# Designing a minibinder against a host attachment protein

The target is a host attachment protein from Gammaproteobacteria, possibly a single domain of it.

Target sequence: MKMMTVLVADASEAKVFSAENRHATLSEIKHIKNPTGHLLEQELTSDTPGRIMSRGGGSHNYQTAETHKHHDEVAFASLVIRFLRDLYETQSLGNLVILAAPDFLGELRKLMPANIKKHIILEKPRDLVAMEKQEIQAHLHGYFQSEFLNG

The binder is a helical protein of 90 residues.

Starting design: SEEKEEEFLEALDEAEDLFIILIWLRDNGYGEILKEYVSLSKKAKTDKEARKELIKVLKRIYKVVEEEGDEDLEEELEDLKEIIEKMEAL

Predicted starting complex, target first:
């Protein structure tokens, strides 16, 4: 039986689990946090009034903030993909499952090399990062059942 | 024997993990073969006549994937060959 790698992620953090097969207990092998997540949180607070634009300049600054946020998410997706690439290069990737927030899943798919995409057996646009390992495993069981029952 | 029974059930479980082949069949117009495999896999856990039919379906899957699949399927195709050989020996 092939080993399984499970990525659970959103734009702020990613957890990577492994199992010897789809029946085995998940084991967390990596936890990656987006290094710019703190900056986004601080930018949303009014700690420094000079950082908040007046109404007269709001639309221009809003476009700049969205571009900066997009760059941060792309950079984080690249960090996650680099770890998956490391697993691929050591023949430790196996069957790949991706459970990620919808927009972040889209970013991962855009940046992911074809040789890693070929390992994907399941994708769900679900943000499960806050869940405990056992609940993630229960969701996976349900997803595998539904994937092959639509006949 | 009990040992042969356990070995067959292990081979059956191994076949269920050939996800790239199973996804390929679904996506490339072989949904009927996939449904036949799923039905026989369930029956073959206890029905020895179903095991003979399952082996036949697995050989059909092997042939279709060998002829029409790409290199991405080669690892699982080798695994499928080994599974079929195990089942036939039992």
């Amino acid at each position: 039986m092939k080993m399984m790698t499970v990525l659970v992620a959103d734009a702020s953090e990613a957890k990577v689990f492994s199992a010897e097969n789809r029946h085995a207990t998940l084991s967390e092998i990596k936890h990656i946090k987006n290094p710019t997540g703190h900056l986004l949180e601080q930018e949303l607070t009014s700690d420094t009034p000079g950082r908040i634009m007046s109404r007269g300049g709001g639309s221009h600054n809003y476009q700049t903030a969205e571009t900066h946020k997009h760059h941060d998410e792309v950079a984080f997706a690249s960090l996650v993909i680099r770890f998956l690439r490391d697993l691929y290069e050591t023949q430790s990737l196996g069957n790949l499952v991706i459970l990620a927030a919808p927009d972040f899943l889209g970013e991962l798919r855009k940046l992911m090399p074809a040789n890693i995409k070929k390992h994907i057996i399941l994708e769900k646009p679900r943000d499960l990062v806050a869940m405990e390992k056992q609940e993630i495993q229960a969701h996976l069981h349900g997803y595998f059942q539904s994937e092959f029952l639509n006949g | 024997s009990e040992e042969k029974e356990e070995e067959f059930l292990e081979a059956l479980d191994e076949a269920e993990d050939l996800f790239i082949i199973l996804i390929w069949l679904r996506d490339n117009g072989y949904g009927e073969i996939l449904k036949e495999y799923v039905s026989l896999s369930k029956k073959a856990k206890t029905d020895k006549e179903a095991r003979k039919e399952l082996i036949k379906v697995l050989k059909r899957i092997y042939k279709v994937v060998e002829e029409e699949g790409d290199e991405d399927l080669e690892e699982e195709l080798e695994d499928l060959k080994e599974i079929i050989e195990k089942m036939e020996a039992l």

The site combines a hydrophobic patch on the target, formed by Ile121, Phe144 and Phe148, with the charged residues Lys2, Arg22, Lys118 and Glu147. All structures and binding effects here are computed, not measured. Each mutant is compared with the template, meaning the best design so far, and changes always refer to binder residues.

## 1. I23L/V38K

What does I23L in helix 2 do alongside V38K in helix 3?

Result: Predicted affinity rises, and this mutant becomes the template. Leu23 lies against target Ile121 and Phe148, as isoleucine did. Val38 had no lasting contact, whereas the longer Lys38 reaches target Phe148 and Gly151. Binder Glu16 also picks up target Leu149. The added packing may explain the gain, though neither change is tested alone.

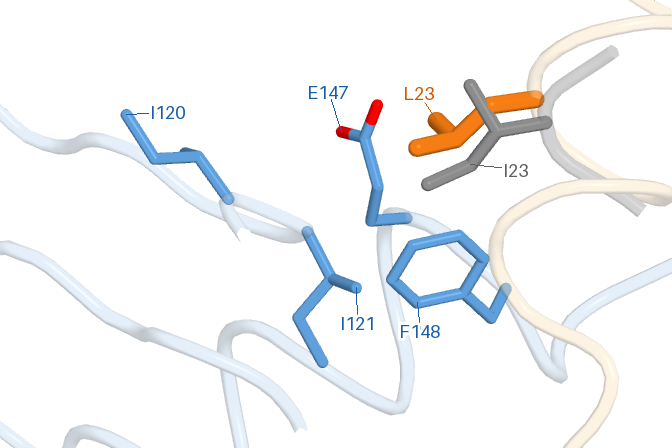
I23L is shown by target Ile121 and Phe148, with the old side chain gray, the new one orange and target residues blue. Each close-up shows one of several predicted models, with close polar atoms joined by dashes; the text goes by what most predictions agree on, which may be fewer bonds.

## 2. F19N/I20V

How does helix 2 respond to F19N/I20V?

Result: Computed binding goes down sharply, with no reliable placement of the binder. Phe19 had nestled among target Arg22, Ile121, Phe144 and Phe148, while Ile20 only grazed Lys118 and Ile121. Replacing the ring with a small polar amide is the likelier cause.

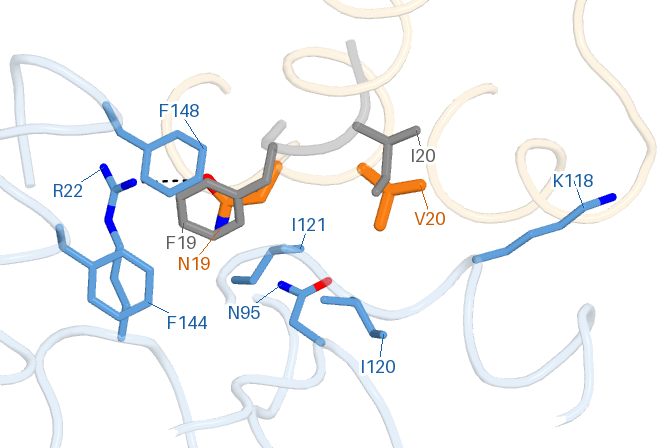
F19N/I20V is shown near target Arg22, Ile121, Phe144 and Phe148.

## 3. I20S/K38R

What follows from I20S/K38R?

Result: Predicted affinity holds about level, so the template stays. Ser20 only brushes target Lys2. Arg38 keeps the lysine's packing and adds hydrogen bonds to the backbone of target Glu147 and Phe148, while binder Phe19 loses touch with target Arg22. These effects may be minor, or may cancel.

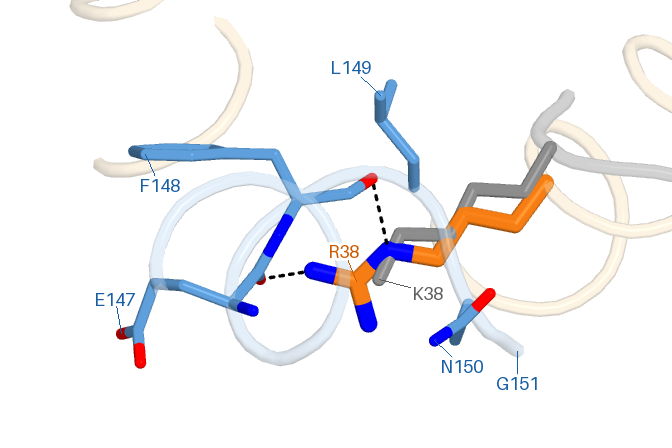
K38R is shown beside target Glu147, Phe148 and Gly151.

## 4. K38D/E76Q

What happens with K38D plus E76Q in helix 5?

Result: Predicted affinity falls steeply, and the binding mode becomes uncertain. Glu76 had no stable target contact, which points toward position 38. Aspartate is probably too short to cover target Phe148, and it brings negative charge near Glu147 and the backbone carbonyls.

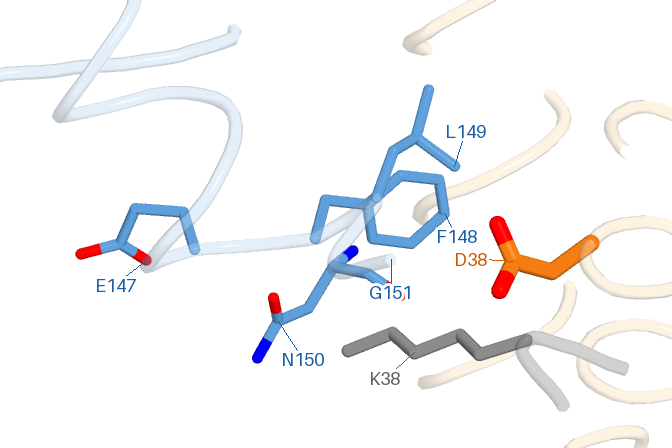
K38D is shown beside target Glu147, Phe148 and Gly151.

## 5. R26Y

What is the effect of R26Y in helix 2?

Result: This one change sends computed binding far down and leaves no dependable model of the complex. Arg26 formed a salt bridge with target Glu147, which neutral tyrosine cannot reproduce.

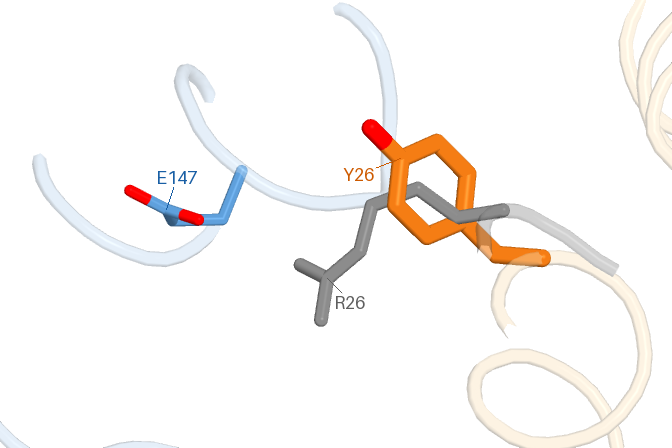
R26Y is shown with target Glu147.

## 6. D17F/D72E

How does D17F in helix 1 combine with D72E in helix 5?

Result: Predicted affinity falls a long way, and the binder's position is in doubt. Asp17 had paired with target Arg22, and Asp72 with target Lys118. Phenylalanine removes the first charge, while glutamate keeps the second on a longer arm. The former seems more disruptive, but either could contribute.

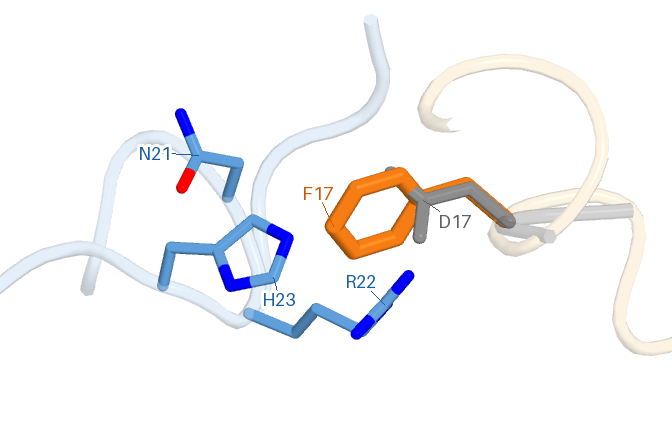
D17F, laid onto the earlier design's pose, is shown by target Asn21, Arg22 and His23.

## 7. F19W/E75Q

Where does F19W/E75Q take the design?

Result: Computed binding goes down heavily, without a trustworthy pose. Tryptophan may be too bulky for the space Phe19 fills among target Ile121, Phe144 and Phe148. Glu75 made only glancing contact with target Lys2 in the template, though losing its charge could also matter.

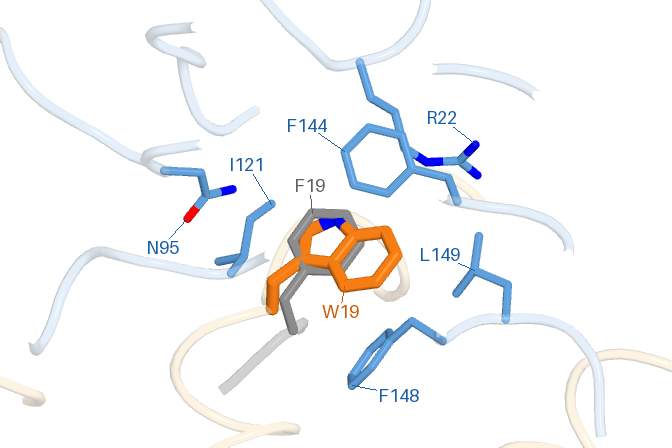
F19W is shown among target Arg22, Ile121, Phe144 and Phe148.

## 8. I20H

What does I20H do in helix 2?

Result: Predicted affinity rises greatly, making this the new template. Where isoleucine skimmed target Lys118 and Ile121, His20 hydrogen-bonds to Asn95 and rests against His119 and Ile121. A flat ring with polar nitrogens appears to suit this partly polar edge of the patch.

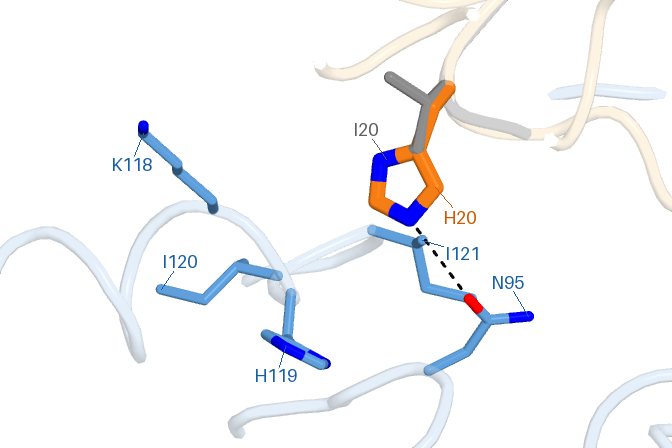
I20H is shown with target Asn95, His119 and Ile121.

## 9. F19M/L23F

How does F19M/L23F fare?

Result: There is a large fall in predicted affinity, and no convincing docked arrangement. Phe19 and Leu23 both lay on target Ile121 and Phe148. The pair stays hydrophobic, so shape is the probable problem: flexible methionine replaces a ring, and a ring may crowd the leucine's place.

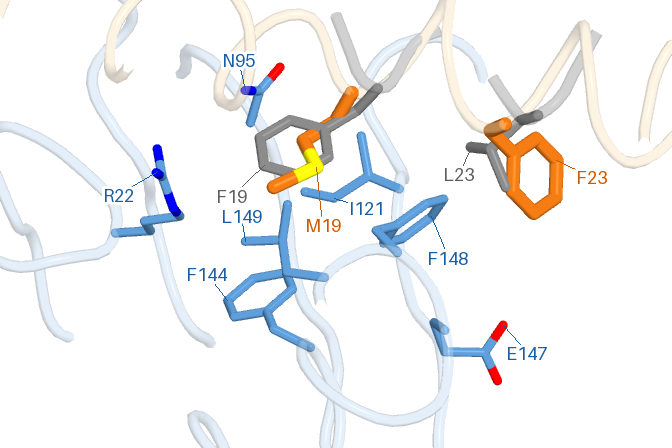
F19M/L23F is shown against target Ile121, Phe144 and Phe148.

## 10. R26I

What comes of R26I?

Result: Computed binding goes down markedly. The salt bridge to target Glu147 gives way to a faint touch from Ile26. Together with the tyrosine mutant, this suggests that the position needs a positive charge.

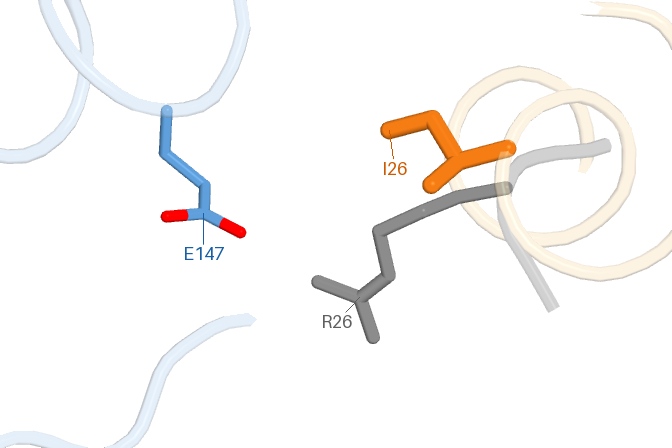
R26I is shown with target Glu147.

## 11. F19Y/Y37F

What happens when F19Y is paired with Y37F in helix 3?

Result: Computed binding goes up, and both changes enter the template. Tyr19 keeps the ring's contacts with target Ile121, Phe144 and Phe148, but not Arg22. Residue 37 has no persistent target contact in either form. The contacts do not explain the gain or assign it to either change.

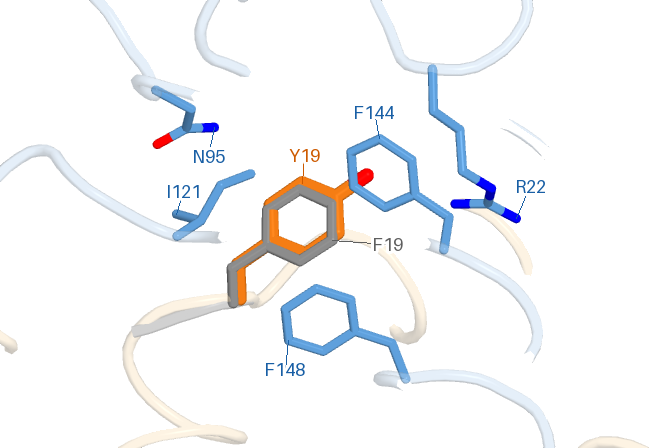
F19Y is shown among target Arg22, Ile121, Phe144 and Phe148.

## 12. D13R/E16D

How does helix 1 respond to D13R/E16D?

Result: Predicted affinity falls sharply. Asp13 had a salt bridge to target Arg22 and a hydrogen bond to His23, and Arg13 keeps neither. Glu16 also paired with Arg22 and lay against Leu149, but the shorter Asp16 scarcely reaches Arg22. Dismantling this acidic cluster probably accounts for the loss.

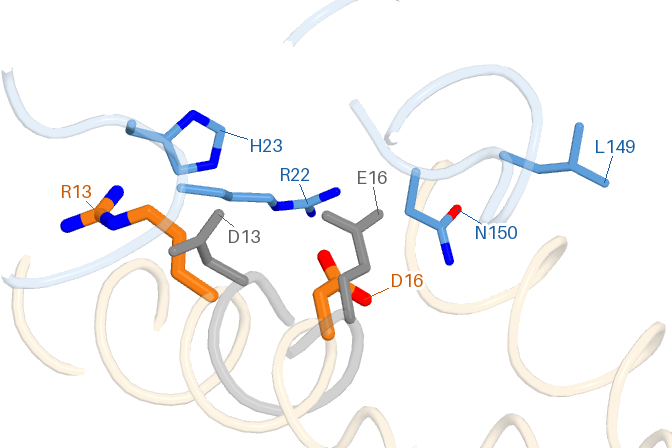
D13R/E16D is shown near target Arg22, His23 and Leu149.

## 13. E16D/D17N

What does E16D do when its partner is D17N?

Result: Computed binding goes far down. Here Asp16 retains target Arg22 and Leu149 and adds a hydrogen bond to the Asn150 backbone, while binder Tyr19 gains contact with target Arg22 and Asn95. However, neutral Asn17 keeps only its packing on target Met1, and both it and binder Asp13 lose their salt bridges to Arg22. Those ion pairs seem to outweigh the new contacts.

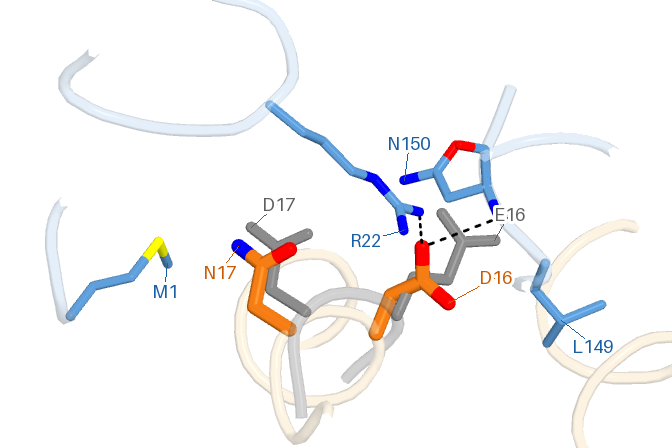
E16D/D17N is shown with target Met1, Arg22, Leu149 and Asn150.

## 14. Y19F/K38V

What follows when Y19F/K38V restores two starting residues?

Result: Predicted affinity falls substantially. Phe19 covers the same three target residues as tyrosine. In this template, Lys38 hydrogen-bonds to the backbone of target Glu147 and Asn150 and lies along Phe148 and Leu149. Val38 keeps only Leu149. Binder Lys42 gains a hydrogen bond to the Leu149 backbone, evidently too little to compensate. Position 38 is the likelier cause, although the missing hydroxyl may contribute.

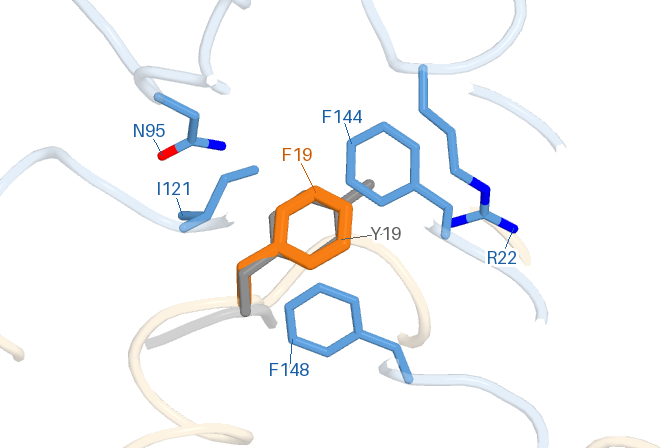
Y19F is shown among target Ile121, Phe144 and Phe148.

## 15. S41V

What is the effect of S41V in helix 3?

Result: Computed binding is essentially unchanged, and the template keeps serine. Neither residue makes sustained contact with the target, which fits the neutral outcome.

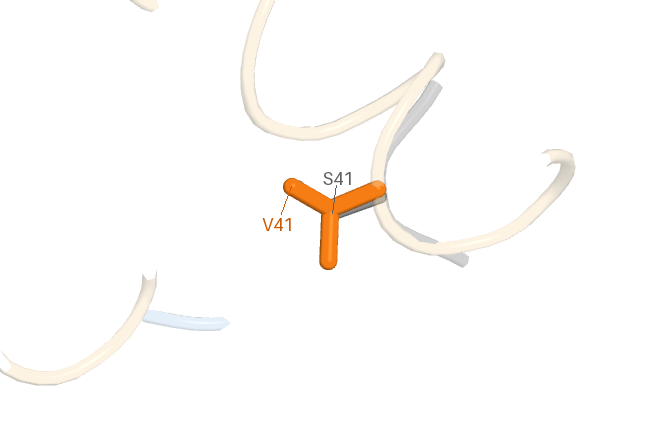
S41V is shown with no target residue close enough to draw.

## 16. E16L/E76K

How does E16L/E76K fare?

Result: Down goes computed binding, by a wide margin. Leu16 still meets target Leu149 but cannot form the salt bridge with Arg22, the most apparent loss. Residue 76 has no regular target contact before or after, although its charge reversal could act indirectly.

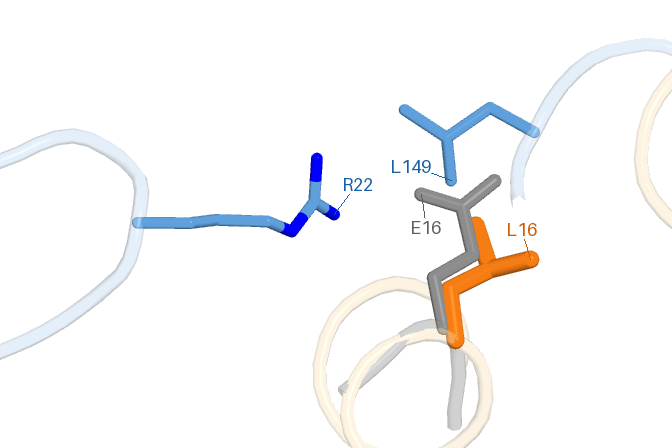
E16L is shown with target Arg22 and Leu149.

## 17. L23K

What does L23K do in helix 2?

Result: Predicted affinity falls steeply. Lys23 makes a hydrogen bond to the backbone of target Ile120 but gives up leucine's packing against Ile121 and Phe148. A charged group is probably a poor substitute on this nonpolar surface.

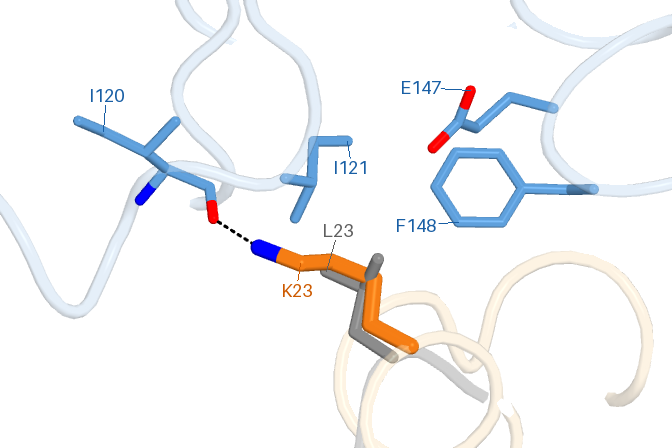
L23K is shown with target Ile120, Ile121 and Phe148.

## What this target wants from a binder

The best design is mutant 11, carrying F19Y/I20H/L23(from Ile)/Y37F/V38K. Its predicted affinity is far above that of the starting design, and its interface is modelled with confidence.

Final design: SEEKEEEFLEALDEAEDLYHILLWLRDNGYGEILKEFKSLSKKAKTDKEARKELIKVLKRIYKVVEEEGDEDLEEELEDLKEIIEKMEAL

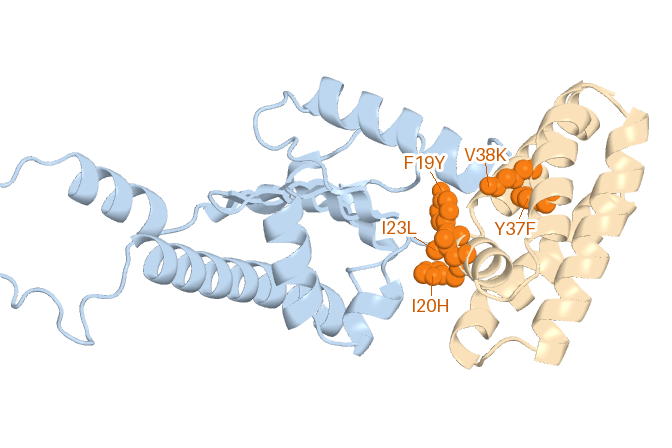
The final complex is shown with the target pale blue, the binder pale orange and side chains that differ from the start as orange spheres.

The predictions favor a closely fitted hydrophobic center on binder helix 2. Tyrosine or phenylalanine at 19 covers target Ile121, Phe144 and Phe148, supported by an aliphatic residue at 23 and by Leu22 against Phe148. Histidine at 20, which packs and hydrogen-bonds to target Asn95, gives the clearest gain from a single change.

Around that center, they favor complementary charges. Binder Asp13, Glu16 and Asp17 surround target Arg22, and binder Arg26 pairs with target Glu147. Position 38 suits a long basic side chain that can lie on target Phe148 and bond to the nearby backbone. Binder Asp72 and Glu75 meet target Lys118 and Lys2, though neither is tested alone.

The clearest things to avoid are neutral replacements for Arg26 and lysine at 23. Paired changes also argue against removing acids from the helix 1 cluster, short residues at 38, phenylalanine at 23, and asparagine, methionine or tryptophan at 19.